Q: The site on this target, a histidine kinase from an Acidobacteriota bacterium, poses a chemical problem: a binder has to cover a stretch of greasy helical surface while accommodating the charged side chains around it.

The target, possibly one domain of the protein, is: MISDRLEKLVEEMVDRGVQFDDAVREFEKRFIARVLGHCDGSLTKTADTLGMHRNTLTRKMGQYRIKRRAG

The starting minibinder, 74 residues long, is: MITKKDVINGMAEIIDLIVNKGDEKAASEKFDELEDAVLESIKEGISKEVKEATYAFMSGTENLFKVLFKKLKS

In silico complex, binder last:
């Protein structure tokens, strides 16, 4: 059926050194940065839009080295 | 404006393309389209519906990666 093709897709991700946690972080980093841009650098609006507490957003931005556009 | 239902249905379609059809390219294109739709809705204005759709998109993306990585381990 499709088991070999799915397995090959995931193997390519692993062969490139992409771990599950790294893939999630890379996506989250890029998406948070894009939403922050749409919110004009407002941490409160960005956190509200993403459905997370401001403290959680601030921690993630530190981990990902995401800057507010004004900083 | 994209809704939470649209995001959930879109994620289900992406998973179907990978799991049942083995069409990585179509799945990637659909994911990009879904993300763009969420961002366009945020650009138009932040509402309760947009926030719910955005959260569904983030949660759905994490679930998508779990599905992909679990298939490798199995």
């Amino acid at each position: 059926m499709i088991s070999d093709r799915l397995e090959k897709l995931v193997e390519e991700m692993v062969d490139r050194g992409v771990q599950f946690d790294d893939a999630v972080r890379e996506f989250e980093k890029r998406f948070i940065a894009r939403v922050l841009g749409h919110c004009d650098g407002s941490l409160t609006k960005t956190a509200d839009t993403l459905g997370m507490h401001r403290n959680t957003l601030t921690r993630k931005m530190g981990q990902y080295r995401i800057k507010r556009r004004a900083g | 404006m994209i809704t939470k239902k649209d995001v959930i249905n879109g994620m289900a379609e992406i998973i179907d393309l990978i799991v049942n059809k083995g069409d990585e390219k179509a799945a990637s294109e659909k994911f990009d389209e879904l993300e763009d739709a969420v961002l366009e809705s945020i650009k138009e204005g932040i509402s309760k519906e947009v926030k719910e759709a955005t959260y569904a998109f983030m949660s759905g993306t994490e679930n998508l990666f779990k599905v992909l990585f679990k298939k490798l381990k199995s």

How do they meet?

A: Binder helix 3 runs along the target's hydrophobic residues, including Phe20, Phe27 and Phe31. Binder helix 2 adds nonpolar contacts and salt bridges to target Arg34. Every structure and outcome here comes from computation, with no assay behind it.

Q: How does a design with Ile18→Gln, Asn20→Tyr, Phe69→Tyr and Leu72→Glu rate: helpful, harmful or neutral?

A: Very harmful to predicted binding. Binder positions 18 and 20 have no steady contact beforehand, but Phe69 nestles among target Met13, Val18, Gln19, Phe20 and Ala23, and Leu72 meets target Val10, Glu11 and Val14. Added polarity may suit these patches poorly, though the variant cannot be placed reliably enough to tell.

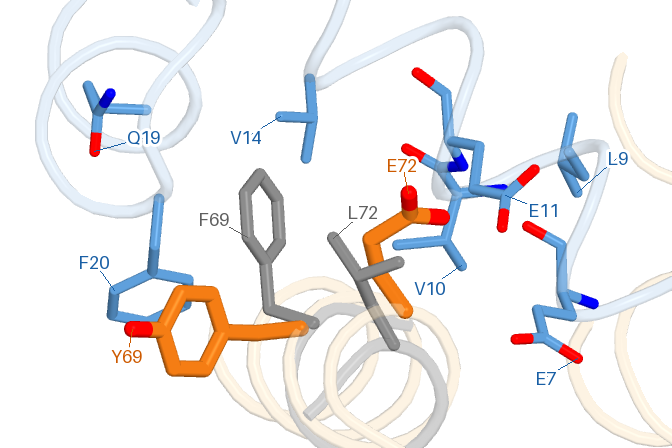
Phe69→Tyr and Leu72→Glu overlaid on the earlier pose, with old side chains gray, new ones orange, and target residues, including Val10, Glu11 and Phe20, blue. Throughout, dashed lines are the polar contacts of just the one model drawn; the text goes by what most predictions agree on, which may be fewer bonds.

Q: Can you tell me whether Ile18→Met with Thr61→Trp damages the interface?

A: Yes, predicted binding suffers badly. Binder Thr61 rests against target Phe27, while Ile18 has no steady partner. Tryptophan may be too large for that space, but the design has no dependable pose and the mutations cannot be separated.

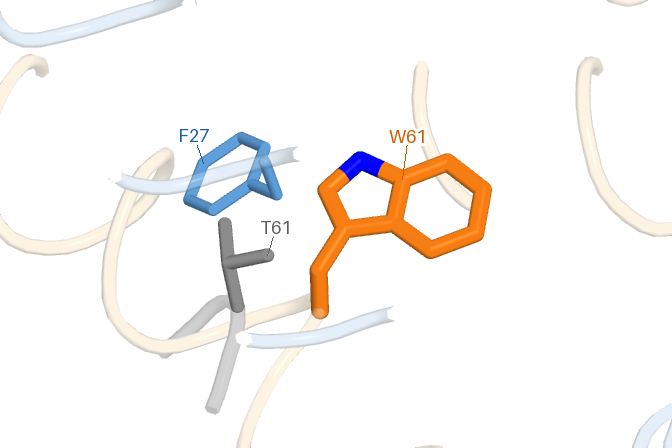
Thr61→Trp beside target Phe27.

Q: Do Ile8→Glu, Tyr55→Asn, Val67→Phe and Leu72→Lys make the binder stickier?

A: No, it is predicted to be about equally sticky, so the starting design remains the current lead. Binder positions 8 and 67 stay out of steady contact, and Asn55 only grazes target Leu50 and Gly51. Lys72 keeps leucine's contact with target Val14 but gives up Val10 and Glu11, suggesting some tolerance at this position.

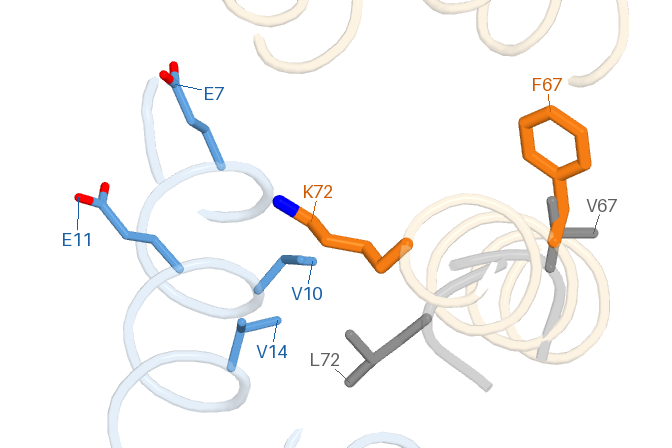
Leu72→Lys and Val67→Phe with target Val10, Glu11 and Val14.

Q: After Glu35→Arg, Met58→Phe, Phe69→Met and Leu72→Tyr, does binding go down?

A: Yes, predicted binding goes down steeply, and no clear pose emerges. In the current lead, Glu35 forms a salt bridge with target Arg34, so arginine could turn attraction into repulsion. The other mutations reshape hydrophobic contacts, including those of Met58 with target Phe31 and Leu50, and may share the blame.

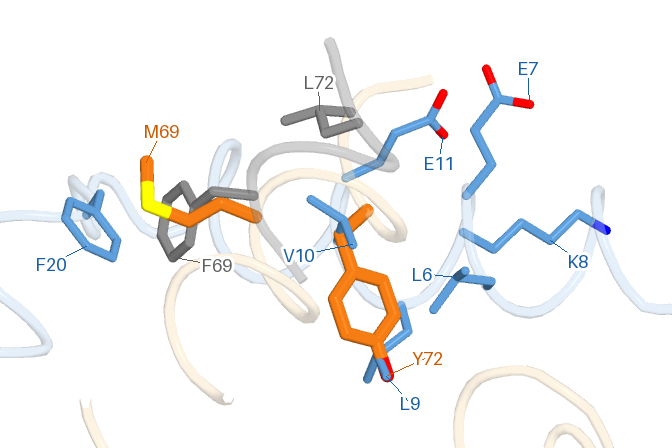
Phe69→Met and Leu72→Tyr overlaid on the earlier pose, near target Val10, Glu11 and Phe20.

Q: If we make Thr61→Phe alone, do we lose affinity?

A: Yes, predicted affinity falls. A ring next to target Phe27 might seem attractive, but threonine already reaches that residue, and with phenylalanine the binder's placement becomes uncertain. The likely lesson is that there is little spare room.

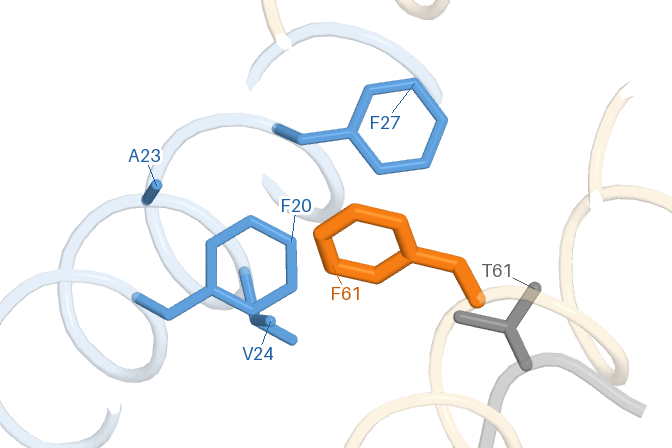
Thr61→Phe with target Phe20, Ala23, Val24 and Phe27.

Q: Does the combination of Glu35→Ala, Asp36→Asn, Leu68→Met and Lys71→Gly help, hurt or make no difference?

A: It hurts predicted binding greatly. Binder Glu35 and Asp36 both pair with target Arg34, and their replacements carry no charge. Changing Leu68 may also disturb its contact with target Val10, and glycine could loosen helix 3. Without a trustworthy pose, these remain possibilities.

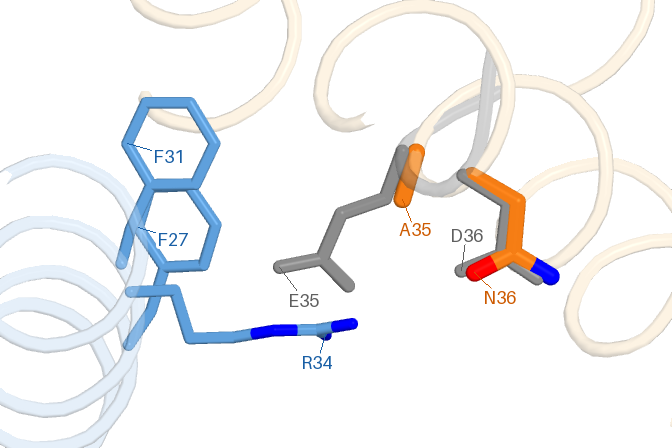
Glu35→Ala and Asp36→Asn overlaid on the earlier pose, near target Phe31 and Arg34.

Q: Would Val38→Ala with Phe69→Val damage the interface?

A: Yes, binding is expected to suffer. Binder Val38 only brushes target Phe31, whereas Phe69 fills the patch around target Met13 and Phe20. Shrinking both plausibly leaves hydrophobic surface uncovered, although the new arrangement is unresolved.

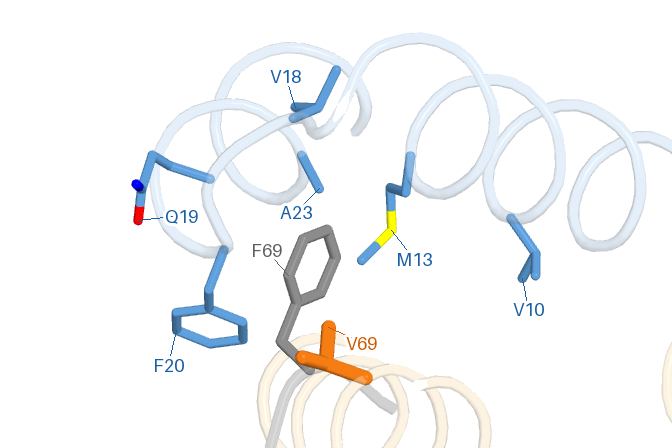
Phe69→Val among target Met13, Val18, Phe20 and Ala23.

Q: Is the binder stickier with Asn20→Gln and Leu39→Gln?

A: No, it is predicted to be less sticky, with no settled pose. Binder Asn20 has no steady contact, but Leu39 lies against target Phe31, Arg34, Val35 and His38. Burying a polar amide in leucine's place is the more probable cost.

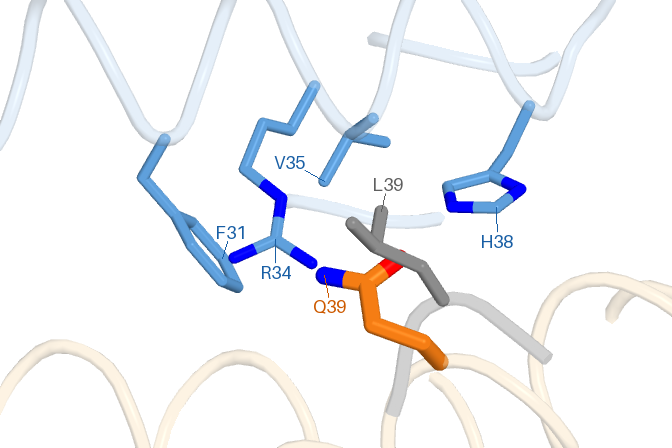
Leu39→Gln facing target Phe31, Arg34, Val35 and His38.

Q: Does binding drop after Thr61→His and Leu72→Asn?

A: Yes, predicted binding drops. Histidine puts another bulky ring where threonine meets target Phe27, and asparagine offers less nonpolar surface to target Val10 and Val14. Either could matter, and the variant's contacts are too uncertain to decide.

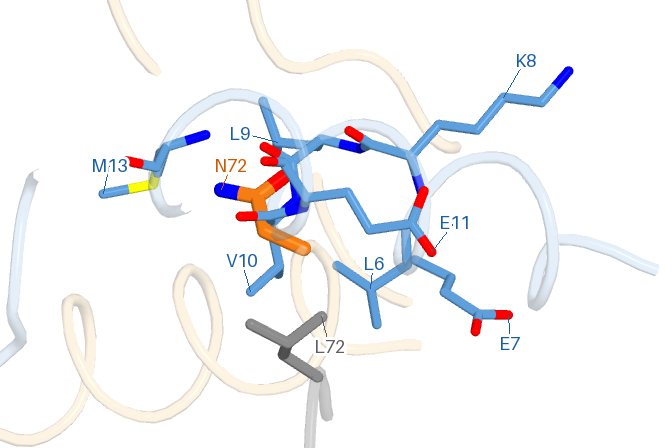
Leu72→Asn overlaid on the earlier pose, near target Val10, Glu11 and Met13.

Q: If we make Phe65→Glu, does it cost affinity?

A: Yes, predicted affinity falls sharply. Binder Phe65 sits among target Phe20, Ala23, Val24 and Phe27. A carboxylate there would have to shed water with no countercharge to compensate, which probably explains why no convincing complex appears.

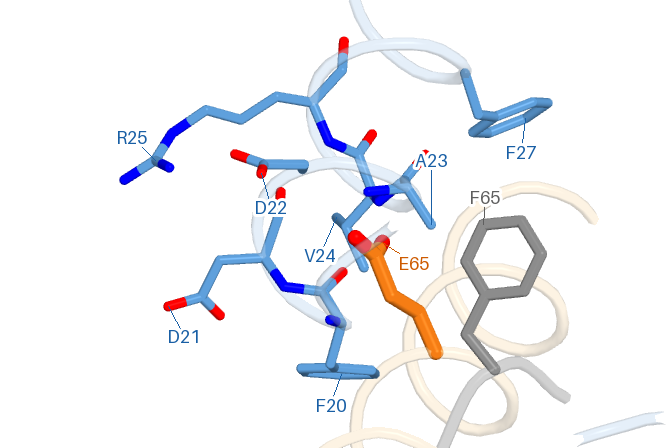
Phe65→Glu overlaid on the earlier pose, near target Phe20, Ala23, Val24 and Phe27.

Q: How would you rate Glu35→Val, Ile42→Met, Ile46→Pro and Phe65→Leu together?

A: They hurt predicted binding severely and leave the pose undetermined. The design removes the acid at binder position 35 that pairs with target Arg34, along with the ring at 65. It also alters Ile42, which touches target Val35 and Thr49, and puts proline in a binder loop. No single cause can be picked out.

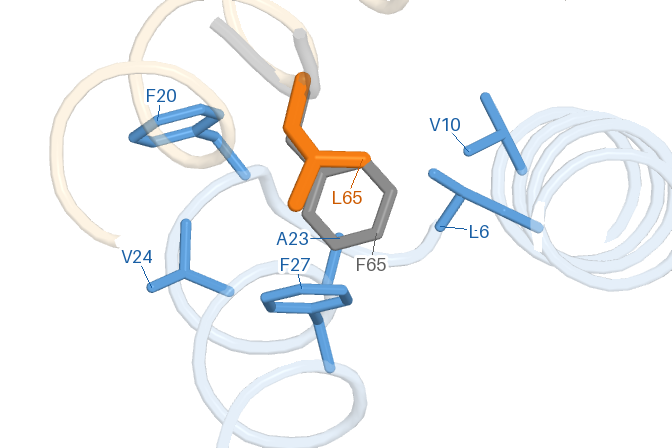
Phe65→Leu with target Phe20, Ala23, Val24 and Phe27.

Q: Can you tell whether Lys71→Arg harms the interface?

A: Predicted binding holds, and the current lead is unchanged. Neither side chain makes steady contact with the target, and both are positive, so a neutral result fits.

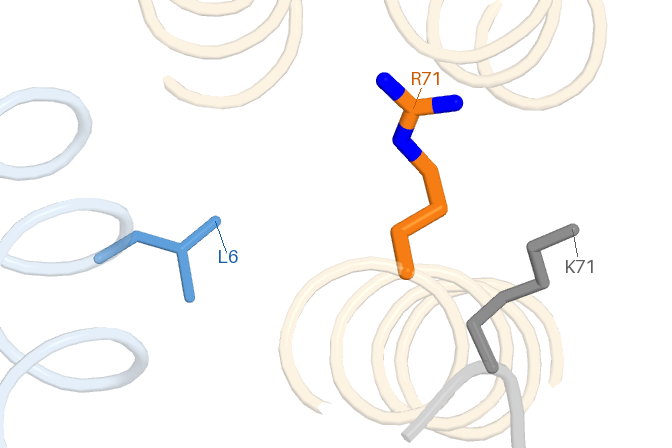
Lys71→Arg with target Leu6.

Q: Does Phe65→Tyr make the binder stickier?

A: Yes, it is predicted to be stickier, and this design becomes the current lead. Tyr65 keeps the ring's contacts with target Phe20, Ala23, Val24 and Phe27 and also reaches target Leu9. Binder Leu72 picks up target Met13 as well. The benefit seems to come from extending the side chain while preserving its aromatic fit, since no hydrogen bond is evident for the hydroxyl.

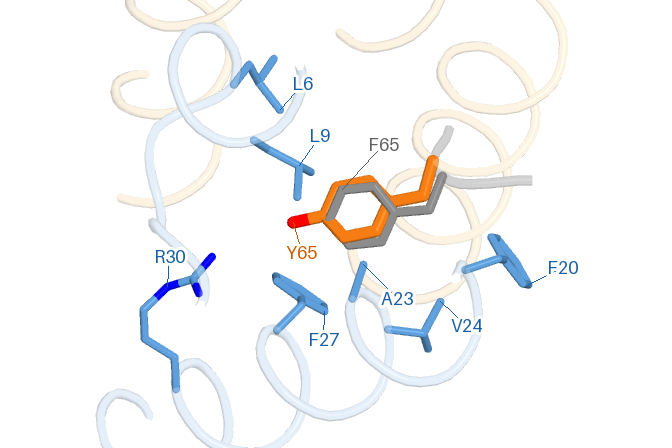
Phe65→Tyr among target Leu9, Phe20, Ala23, Val24 and Phe27.

Q: With Ile46→Val and Leu68→Arg added, does binding go down?

A: Yes, predicted binding goes far down. In the current lead, Ile46 leans on target Lys45, and Leu68 skims target Leu6, Leu9, Val10 and Met13. Even a lightly touched hydrophobic patch may reject a long, charged arginine, but there is no reliable pose to confirm it or to clear the loop mutation.

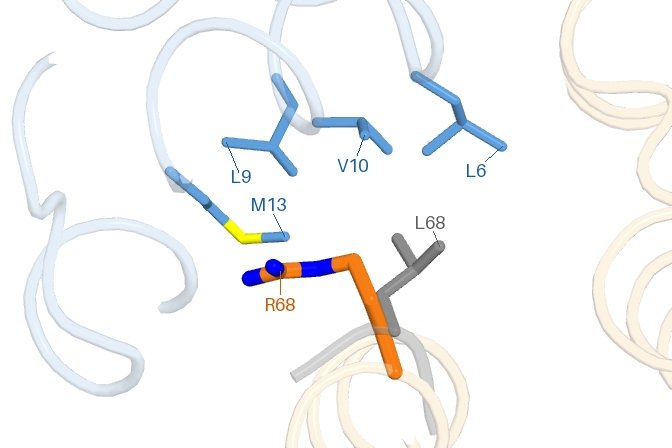
Leu68→Arg overlaid on the earlier pose, near target Leu6, Leu9, Val10 and Met13.

Q: If we make Ser28→Asp and Leu72→Tyr, do we lose affinity?

A: No, we gain predicted affinity, and both mutations join Tyr65 in the current lead. Ser28, on binder helix 2, touches only target Leu6. Asp28 keeps that contact, forms a salt bridge with target Arg5 and hydrogen-bonds to the Leu6 backbone, despite lying against the like-charged target Glu7.

Binder Tyr72 retains target Val10 but lets go of Met13 and Val14, while binder Lys73 takes up Met13. The new polar contacts are an appealing explanation, though neither mutation is tested alone.

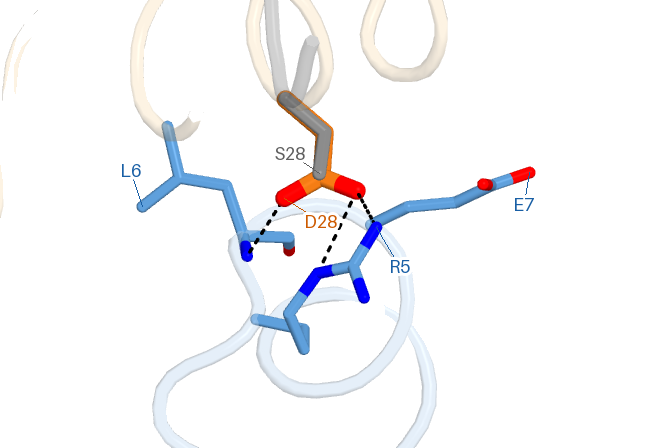
Ser28→Asp beside target Arg5, Leu6 and Glu7.

Q: Are Asp28→Thr, Phe31→Lys, Glu35→Lys and Phe57→Tyr helpful, harmful or neutral?

A: Very harmful in the prediction, which finds no firm placement. The binder loses acids that pair with target Arg5 and Arg34. Its own Phe31, which lies against target Leu6 and Phe27, becomes charged, and its Phe57 gains a hydroxyl near target Phe27 and Phe31. Both charge pairing and packing probably suffer.

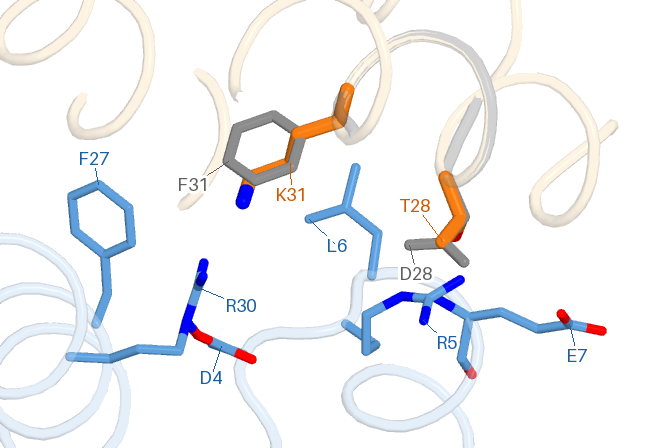
Asp28→Thr and Phe31→Lys overlaid on the earlier pose, near target Arg5, Leu6 and Phe27.

Q: Would Thr54→Val with Glu62→Tyr damage the interface?

A: Yes, predicted binding suffers greatly. Binder Val54 keeps target Phe31 but trades Thr49 for Leu50. Tyr62 settles against target Phe20 and Val24, where glutamate only grazes Phe20. Elsewhere, binder Glu24 loses target Val10 and binder Glu35 loses target Phe31. Helix 2 may be seated less well, but the contacts do not really explain so large a drop.

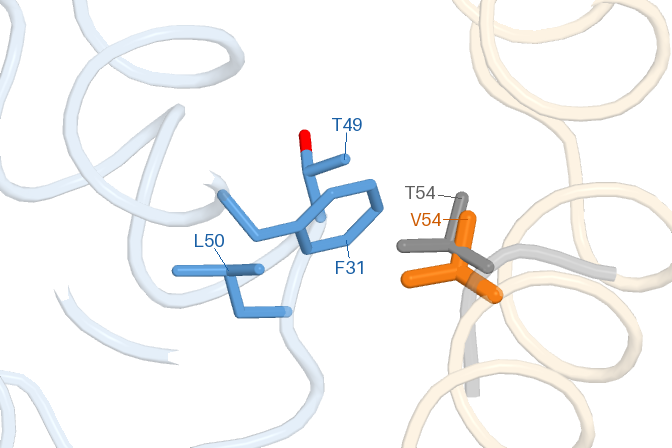
Thr54→Val with target Phe31, Thr49 and Leu50.

Q: Do Glu24→Leu, Ile46→Ser, Thr54→Val and Glu62→Tyr together make the current lead stickier?

A: Yes, the design is predicted to be stickier, and all four are carried forward. Binder Leu24 gives target Val10 a nonpolar partner in place of an acid. In the loop, Ser46 exchanges isoleucine's contact with target Lys45 for a hydrogen bond to target Thr49. Val54 now meets target Phe31, Thr49 and Leu50, and Tyr62 rests on target Val24. Binder Asp28 eases off target Glu7, though the charges stay close, and binder Met58 loses target Leu50.

Because the mutations at 54 and 62 fare badly as a pair, the rescue points to Leu24, Ser46 or both. Whether Val54 and Tyr62 contribute in their company is unknown.

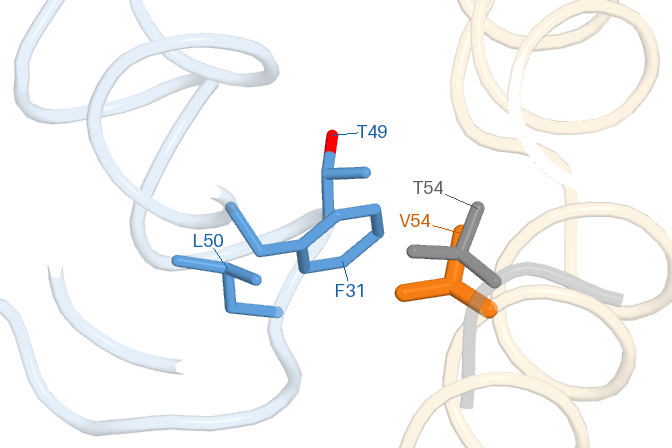
Thr54→Val with target Phe31, Thr49 and Leu50.

Q: Which design is best overall?

A: That one, with a confidently modelled interface and far better predicted binding than the start. It carries Glu24→Leu, Ser28→Asp, Ile46→Ser, Thr54→Val, Glu62→Tyr, Phe65→Tyr and Leu72→Tyr.

Its sequence is: MITKKDVINGMAEIIDLIVNKGDLKAADEKFDELEDAVLESIKEGSSKEVKEAVYAFMSGTYNLYKVLFKKYKS

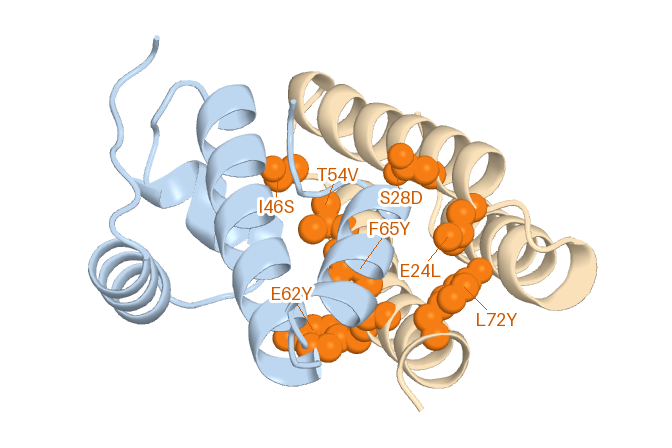
The final complex, with the target pale blue, the binder pale orange and side chains that differ from the start as orange spheres.

Q: What does this target want from a binder?

A: The predictions favor an aromatic face on binder helix 3: Phe57 against target Phe27 and Phe31, Tyr65 reaching from that Phe27 patch to target Leu9, and Phe69 by target Met13 and Phe20. Among these rings, they favor keeping the small threonine at 61. On helix 2, the preferred design has nonpolar residues at 24, 31, 39 and 42, with acids at 28 and 35 facing target Arg5 and Arg34. Its loop serine at 46 hydrogen-bonds to target Thr49. Binder positions 71 and 72 allow some variety.

The clearest things to avoid are a bulky ring at 61 and an acid at 65. Combined mutations also argue against shrinking 69, making 39 polar, putting positive charge at 31, 35 or 68, and introducing Val54 with Tyr62 unaccompanied by the changes at 24 and 46.